Scientist: What surface does this nanobody cover on its target, a bacterial HipA-like kinase domain-containing protein?

Colleague: Mostly loops, with a few helical residues, mixing hydrophobic and charged side chains. The structures and outcomes here are computed predictions, plausible but untested by experiment.

Scientist: The target sequence is: MDDDDVEMFVKLSAGCDQAETNLAREVIAACLAADLGLPVPKPWLVEIPSEIIPVVADAQIADKLRRSSPIAFGSTRTSGFSAWATGQRLSDAMRPTASGVLLFDAVIQNPDRRADNPNCLISGNELRIIDHELAFMHKMVLLWTAPWVLGGMKDLETPGRHIFVQELKGTPIDFSSIKSQWNSLSDARLKEYEGSIPSEWATAHADVHAALKLIADARDNIDDCIKELGRILT

The starting nanobody, numbered sequentially along its chain, is: QVQLVESGGGLVQPGGRLRLSCAASGFWDRILYMQWYRQSPGTERELVAAIRMYSGTPDYGDSVKGRFTISRDNAKTTVYLEMNSLKPEDTATYYCSAIARSSEYWGRGTQVTVSS

The predicted pose of the binder on its target:
């Protein structure tokens, strides 16, 4: 009996524009989302032994494996879920999760959960959030206004910028549970996120530190993040 | 790949105006942010303006806020920096950068000189 089989989607460093940094961002975002109780598929560090590359039949895949770090990012495949579709509505049961995801995306500077690219799966009232490799790019963006500063979330005012904004606008939202989860993130726990980044991804080090600093600053200013998001959603 | 070509730099008197252009070729639809930097000799690069490509939302450095305007024209795959009320302190080489899927691309720069 083969109890150890796990189906997953695997992301190789050669398939990413910033190589190891994009994989590190996926790990950090998945760890944070999980600690916040948000519906992220289980993340994996996947070792790819060089011995399997010669037996890969697709030459393009084999080439990508050869060019990639020996450690890849994996995300557990979610059976029975479909992509969030244009026109999809939030049920009342989904609203607490959707509001927590929206706050999370706003804090981590995720530009890529859009109406035309939702990066979200659905099955009935259950959501799954995926593909966070473009989060935490704030140090590359000039003088961005932090999400805890008035106007720091103004990008979300644009229709379709985030899949949940329009559905949540004008509704009463209780942020107390997600706020409590943010407040529970210790500095020691954030160091554990750093420790989850394999040494094989050494070029990601500065971006890992930038992501962890953003998370810590947002945690320490979470009331102001919630206040600014509340402004967007009025 | 994205390639960036700046134009519109030059010599201008204090109080004058210029319009810089950054024409992009390549993956325009995949560009998330476009940014203008400037650098004077002996200084670090200063971020001047940024635009979020999906929304068109701009952000500005304190030293240029209210005087400079960043915008985009999707049909021409070009980003602009309208520079008004120019000061000698604005003298620098201005660089365009693009962030596409976490990769950063740079233009070669265009010189702006503000002098009497």
């Amino acid at each position: 009996m083969d109890d150890d089989d796990v189906e997953m989607f695997v992301k190789l460093s050669a398939g990413c524009d910033q190589a190891e940094t994009n994989l590190a961002r996926e790990v950090i975002a998945a760890c944070l989302a999980a600690d916040l109780g948000l519906p992220v598929p289980k993340p994996w560090l996947v070792e790819i032994p060089s011995e399997i590359i010669p037996v890969v039949a697709d030459a393009q895949i084999a080439d990508k494996l050869r060019r990639s770090s020996p450690i890849a990012f994996g995300s557990t495949r979610t059976s029975g879920f479909s992509a969030w579709a244009t026109g999809q509505r939030l049920s009342d049961a989904m609203r607490p999760t959707a509001s927590g995801v929206l706050l999370f995306d706003a804090v981590i500077q995720n530009p890529d959960r859009r109406a035309d690219n939702p990066n979200c799966l659905i099955s009935g009232n259950e959501l799954r959030i995926i593909d966070h490799e473009l989060a935490f790019m704030h140090k590359m963006v000039l003088l961005w206004t932090a999400p805890w500063v008035l106007g720091g979330m103004k990008d979300l005012e644009t229709p379709g910028r985030h899949i949940f904004v329009q559905e949540l606008k004008g509704t009463p939202i209780d942020f107390s549970s997600i706020k409590s989860q943010w407040n529970s993130l210790s500095d020691a726990r954030l160091k554990e996120y750093e420790g989850s980044i394999p040494s094989e991804w050494a070029t990601a080090h500065a971006d890992v530190h930038a992501a962890l600093k953003l998370i810590a600053d947002a945690r320490d200013n979470i009331d102001d993040c919630i206040k600014e998001l509340g402004r967007i959603l009025t | 790949q994205v390639q960036l070509v700046e134009s519109g730099g030059g010599l201008v008197q204090p109080g004058g105006r210029l319009r810089l252009s950054c024409a992009a070729s390549g993956f325009w639809d995949r560009i998330l942010y476009m940014q203008w930097y400037r650098q004077s000799p002996g200084t670090e690069r200063e971020l001047v303006a940024a635009i979020r490509m999906y929304s068109g939302t701009p952000d500005y450095g304190d030293s240029v806020k209210g005087r400079f305007t960043i915008s985009r024209d999707n049909a021409k795959t070009t980003v602009y920096l309208e520079m008004n009320s120019l000061k000698p302190e604005d003298t620098a080489t201005y660089y365009c950068s693009a962030i596409a899927r976490s990769s950063e691309y740079w233009g070669r720069g265009t010189q702006v000189t503000v002098s009497s």

What happens with tyrosine 54 to methionine and threonine 57 to arginine, both in CDR2?

Colleague: Tyr54 lies against the target's Arg114, Gly160 and Arg161, hydrogen bonding to the Gly160 backbone. Thr57 touches the target's Lys154 and hydrogen bonds to Asp155. Predicted binding is greatly reduced, with no reliable pose. Losing both bonds may be costly in this setting, but the mutations can't be judged separately.

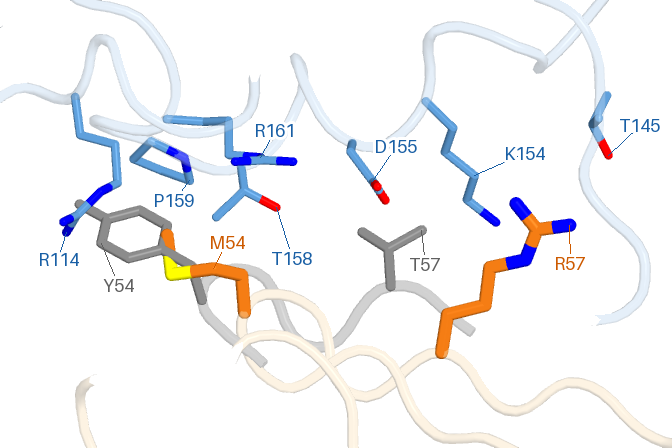
Tyrosine 54 to methionine and threonine 57 to arginine near target Arg114, Lys154, Asp155 and Arg161, with old side chains gray, new ones orange and target residues blue. Only one of the repeated predictions is pictured each time, with dashes for its possible hydrogen bonds; a bond that most other predictions lack is treated as absent in the text.

Scientist: How about arginine 52 to aspartate, with serine 103 to proline?

Colleague: Arg52, in CDR2, forms a salt bridge with the target's Asp155 but sits near its Arg161. Ser103, in CDR3, hydrogen bonds to the target's Asp17 backbone. Predicted affinity is higher, and this variant becomes the reference. Asp52 now pairs with Arg161 while lying near Asp155, and Pro103 meets the target's Cys16. The pose shifts, bringing the binder's Leu32 onto target Pro111 and Asp112. Arg161 may be the more useful charge partner, though the proline could also contribute.

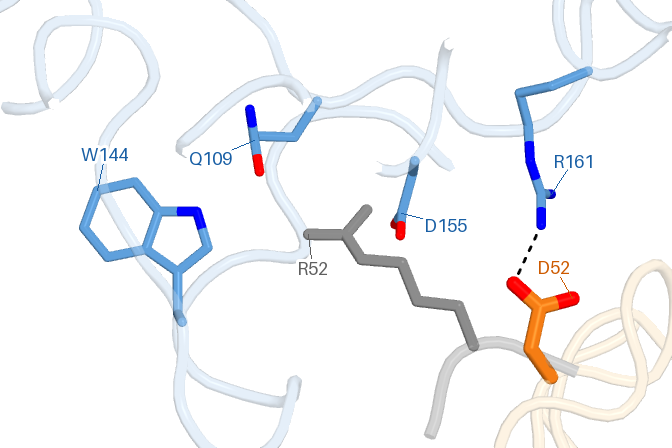
Arginine 52 to aspartate, with target Asp155 and Arg161.

Scientist: In CDR1, what about leucine 32 to phenylalanine and tyrosine 33 to tryptophan?

Colleague: Both touch the target's Pro111, and Leu32 also reaches Asp112 and Leu134. The modelled interaction gets weaker. The larger rings find no new partners, and the binder's Arg101 stops packing against Asp112, so the bulk may disturb neighboring contacts.

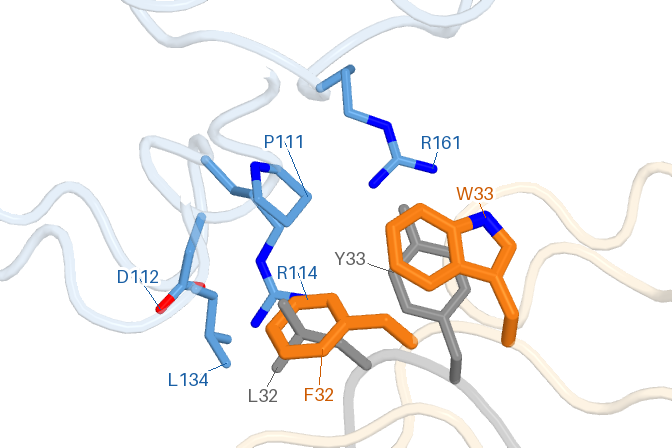
Leucine 32 to phenylalanine and tyrosine 33 to tryptophan, with target Pro111, Asp112 and Leu134.

Scientist: And aspartate 52 to threonine, with tyrosine 54 to phenylalanine?

Colleague: Asp52 pairs with the target's Arg161. Tyr54 rests among target residues including Arg114 and Thr158, hydrogen bonding to the Pro159 and Gly160 backbone. Predicted affinity is far lower, and the model can't place the binder confidently. The missing charge is a plausible cause, although the hydroxyl at 54 disappears too.

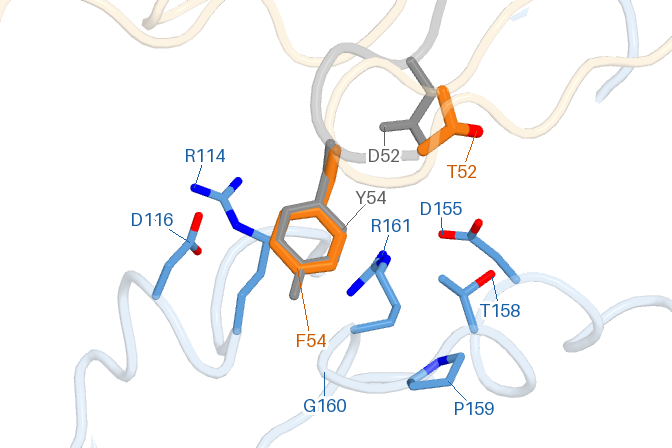
Aspartate 52 to threonine and tyrosine 54 to phenylalanine, with target Arg114, Pro159, Gly160 and Arg161.

Scientist: What do aspartate 59 to asparagine and arginine 101 to tyrosine do?

Colleague: Asp59, in CDR2, lies against the target's Leu142 and Leu143. Arg101, in CDR3, forms a salt bridge with target Asp112 and touches Asn117, close to Arg114. The pair is predicted to destabilize the complex severely, leaving no dependable pose. Tyrosine can't make that salt bridge, which may matter, but its effect isn't isolated.

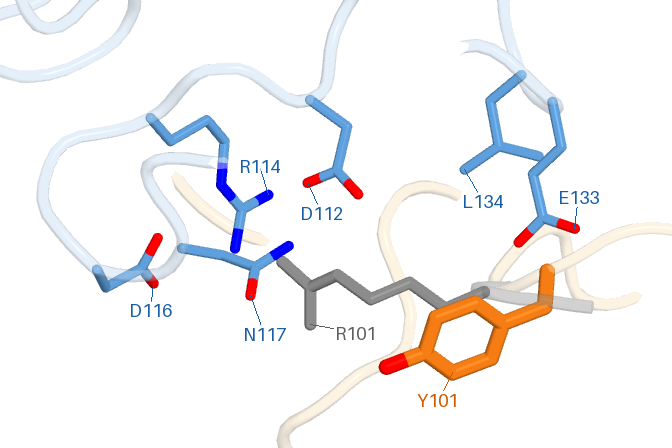
Arginine 101 to tyrosine, laid onto the reference pose, with target Asp112, Arg114 and Asn117.

Scientist: What about tyrosine 54 to methionine alone?

Colleague: Besides its two hydrogen bonds to the target backbone, Tyr54 contacts Arg114, Asp116, Thr158, Gly160 and Arg161. Predicted binding is improved, making this the reference. Met54 gives up the bonds but keeps all those neighbors except Asp116. The binder's Arg101 gains a salt bridge to Asp116, and its Leu32 reaches Arg114. A flexible hydrophobic chain probably fits along the arginines' carbon stems while making room nearby. So tyrosine's hydrogen bonds are dispensable in this pose.

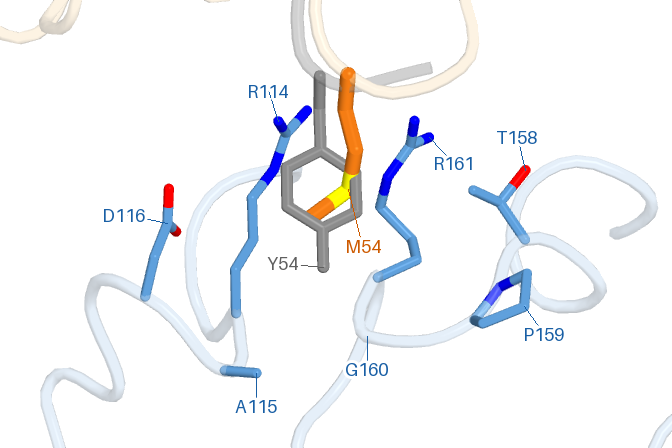
Tyrosine 54 to methionine, with target Arg114, Asp116, Thr158, Gly160 and Arg161.

Scientist: How does leucine 32 to arginine fare?

Colleague: Leu32 sits against the target's Pro111, Asp112, Arg114 and Leu134. The modelled interaction gets much weaker, and no trustworthy pose emerges. Although Asp112 offers an opposite charge, arginine probably suits this partly hydrophobic spot poorly and may be repelled by Arg114.

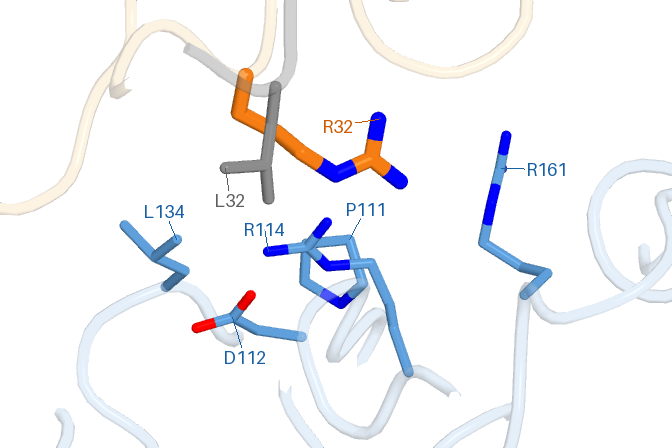
Leucine 32 to arginine, with target Pro111, Asp112, Arg114 and Leu134.

Scientist: In CDR3, what about isoleucine 99 to tyrosine and glutamate 104 to glutamine?

Colleague: Ile99 contacts the target's Met137 and Met140, and Glu104 its Gln18. Predicted binding is sharply reduced, with the binder's placement uncertain. Tyrosine may be too bulky beside the methionines, though the lost charge could also count.

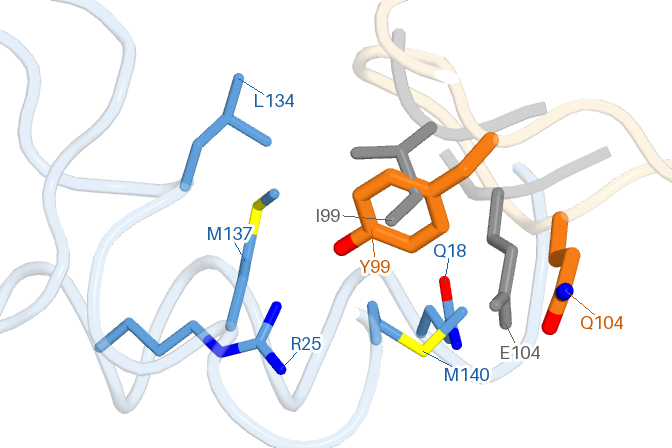
Isoleucine 99 to tyrosine and glutamate 104 to glutamine, with target Gln18, Met137 and Met140.

Scientist: And threonine 57 to arginine, with aspartate 59 to glycine?

Colleague: Thr57 has no consistent target contact in the reference, while Asp59 lies against the target's Leu142 and Leu143. This variant is predicted to stabilize the complex and becomes the reference. Arg57 forms a salt bridge with target Asp155 and a hydrogen bond to the Leu143 backbone, despite lying against Lys154. Gly59 only grazes the leucines, and the pose shifts, bringing the binder's Tyr33 onto Val141 and Leu143. The new bonds and the removal of an acid from a hydrophobic patch may both help. Arg57 was also in the first variant, whose Arg52 already engaged Asp155, so its value may depend on its neighbors.

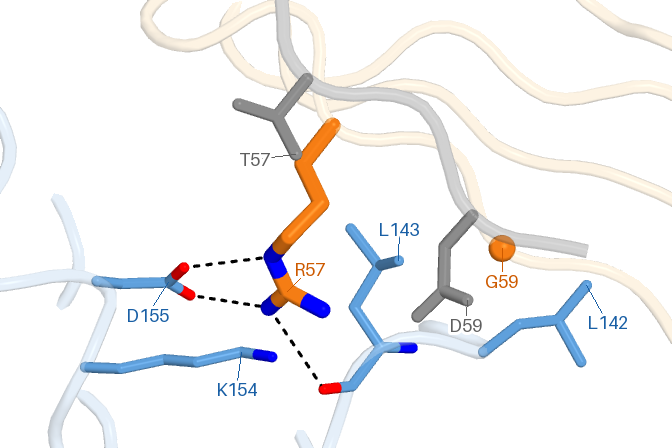
Threonine 57 to arginine and aspartate 59 to glycine, with target Leu142, Leu143, Lys154 and Asp155.

Scientist: What of proline 58 to alanine and arginine 101 to lysine?

Colleague: Pro58, in CDR2, just brushes the target's Leu143, and Arg101 pairs with its Asp112 and Asp116. Predicted binding is essentially unchanged, so the reference stays. Ala58 is equally peripheral, while Lys101 pairs with target Asp112 and Asp131. Either positive side chain seems able to serve this acidic area.

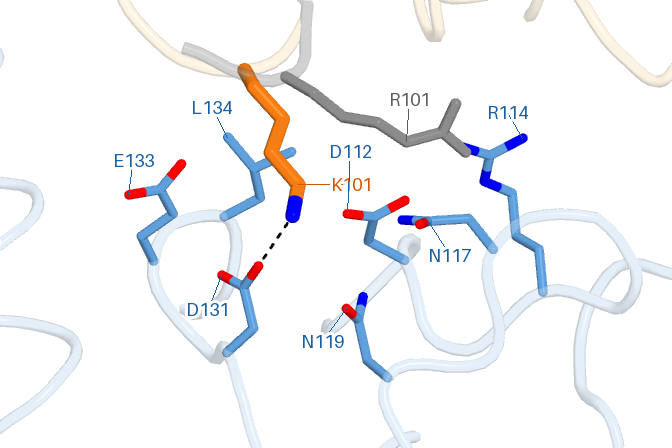
Arginine 101 to lysine, with target Asp112, Asn117 and Asp131.

Scientist: What happens with aspartate 52 back to arginine, plus proline 58 to threonine?

Colleague: Asp52 still pairs with the target's Arg161, and Pro58 scarcely meets its Leu143. Predicted affinity is much lower, with no credible pose. Arg52 would face Arg161 and might compete with the binder's Arg57 for target Asp155, though threonine may share the blame.

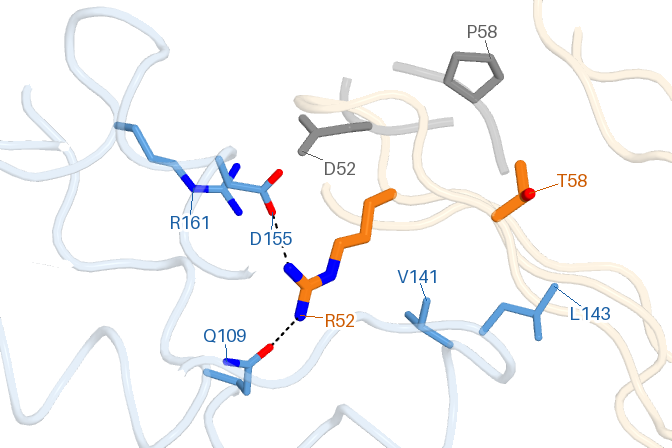
Aspartate 52 to arginine and proline 58 to threonine, with target Leu143, Asp155 and Arg161.

Scientist: How about leucine 32 to isoleucine, glycine 59 to alanine and arginine 101 to asparagine?

Colleague: Leu32 contacts the target's Pro111, Asp112, Arg114 and Leu134, Gly59 skims its two leucines, and Arg101 holds Asp112 and Asp116. Together they are predicted to destabilize the complex. Ile32 keeps only Pro111 and Asp112, and Asn101 makes no salt bridges. Ala59 touches Leu142, but the binder's Tyr33 leaves Val141 and Leu143. Any of these losses could contribute.

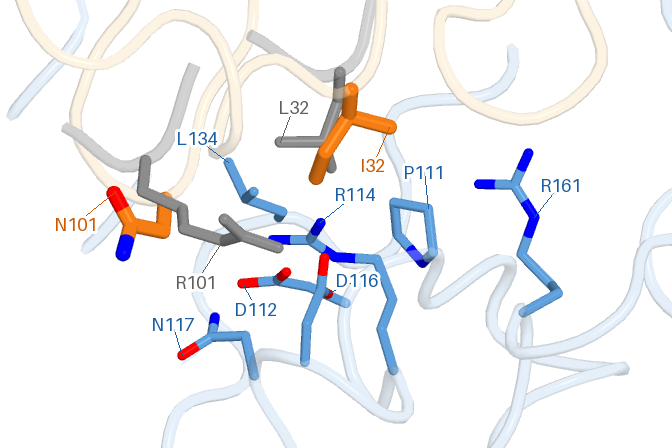
Leucine 32 to isoleucine and arginine 101 to asparagine, with target Pro111, Asp112, Asp116 and Leu134.

Scientist: And arginine 30 to phenylalanine, methionine 34 to valine and serine 102 to glycine?

Colleague: Arg30 and Met34, in CDR1, make no lasting target contact, and Ser102, in CDR3, only grazes the target's Glu133. The modelled interaction gets stronger, and this becomes the reference. Phe30 and Val34 also stay clear of the target, while Gly102 brushes Asn22 and Glu133, and the binder's Leu32 leaves target Leu134. The contacts don't explain the gain; altered loop shape is one possibility.

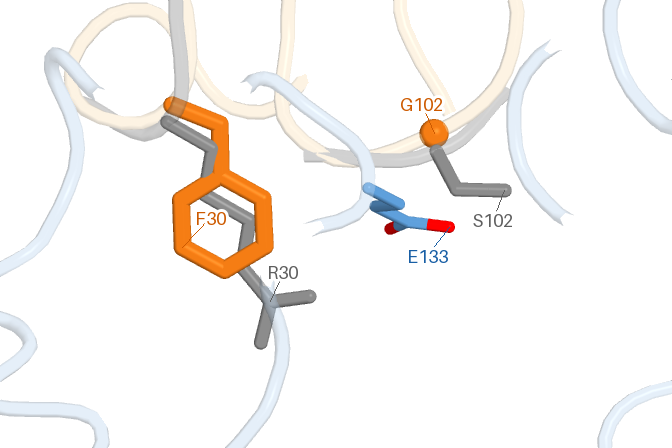
Arginine 30 to phenylalanine and serine 102 to glycine, with target Glu133.

Scientist: What about leucine 32 to tryptophan and aspartate 52 to serine?

Colleague: Leu32 now rests on the target's Asp112, and Asp52 pairs with its Arg161. Predicted binding is greatly reduced. Trp32 adds target Leu134 and a hydrogen bond to the Pro111 backbone, and Ser52 hydrogen bonds to Asp155. But the Arg161 salt bridge is gone, and the binder's Met54 loses Arg114 and Thr158, which probably outweighs the additions.

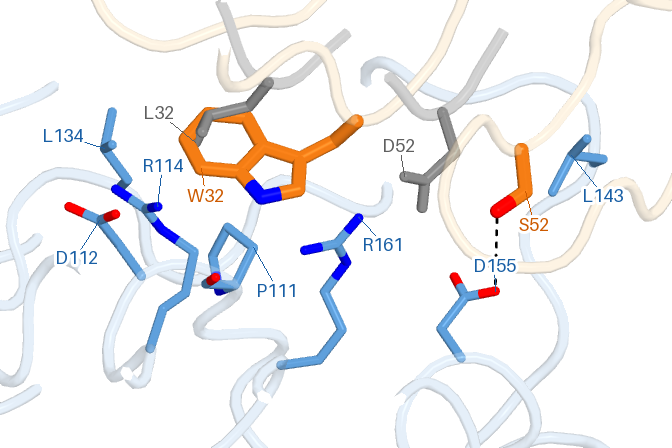
Leucine 32 to tryptophan and aspartate 52 to serine, with target Pro111, Leu134, Asp155 and Arg161.

Scientist: Which design is best overall?

Colleague: The one carrying Phe30, Val34, Asp52, Met54, Arg57, Gly59, Gly102 and Pro103. Its predicted affinity is far higher than the starting design's, and its interface is modelled with confidence.

Its sequence is: QVQLVESGGGLVQPGGRLRLSCAASGFWDFILYVQWYRQSPGTERELVAAIDMMSGRPGYGDSVKGRFTISRDNAKTTVYLEMNSLKPEDTATYYCSAIARGPEYWGRGTQVTVSS

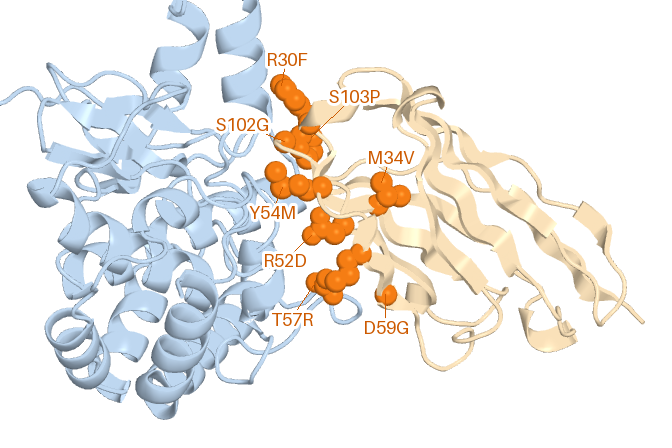
The whole final complex, with the target pale blue, the binder pale orange and side chains that differ from the start as orange spheres.

Scientist: So what does this target want from a binder?

Colleague: The predictions favor well-placed charges: aspartate at binder position 52 facing target Arg161, arginine at 57 reaching Asp155, and arginine or perhaps lysine at 101 beside Asp112. Between them, they favor methionine at 54 along the target's Arg114 and Arg161, and leucine at 32 against Asp112. The target's hydrophobic stretch from Met137 to Leu143 is covered by the binder's Tyr33, Leu47, Ala50 and Ile99, with glycine at 59 leaving room.

They disfavor arginine at 32. With less certainty, because those mutations come in combinations, they also argue against large rings at 32, 33 or 99, and against giving up the negative charge at 52 or the positive charge at 101.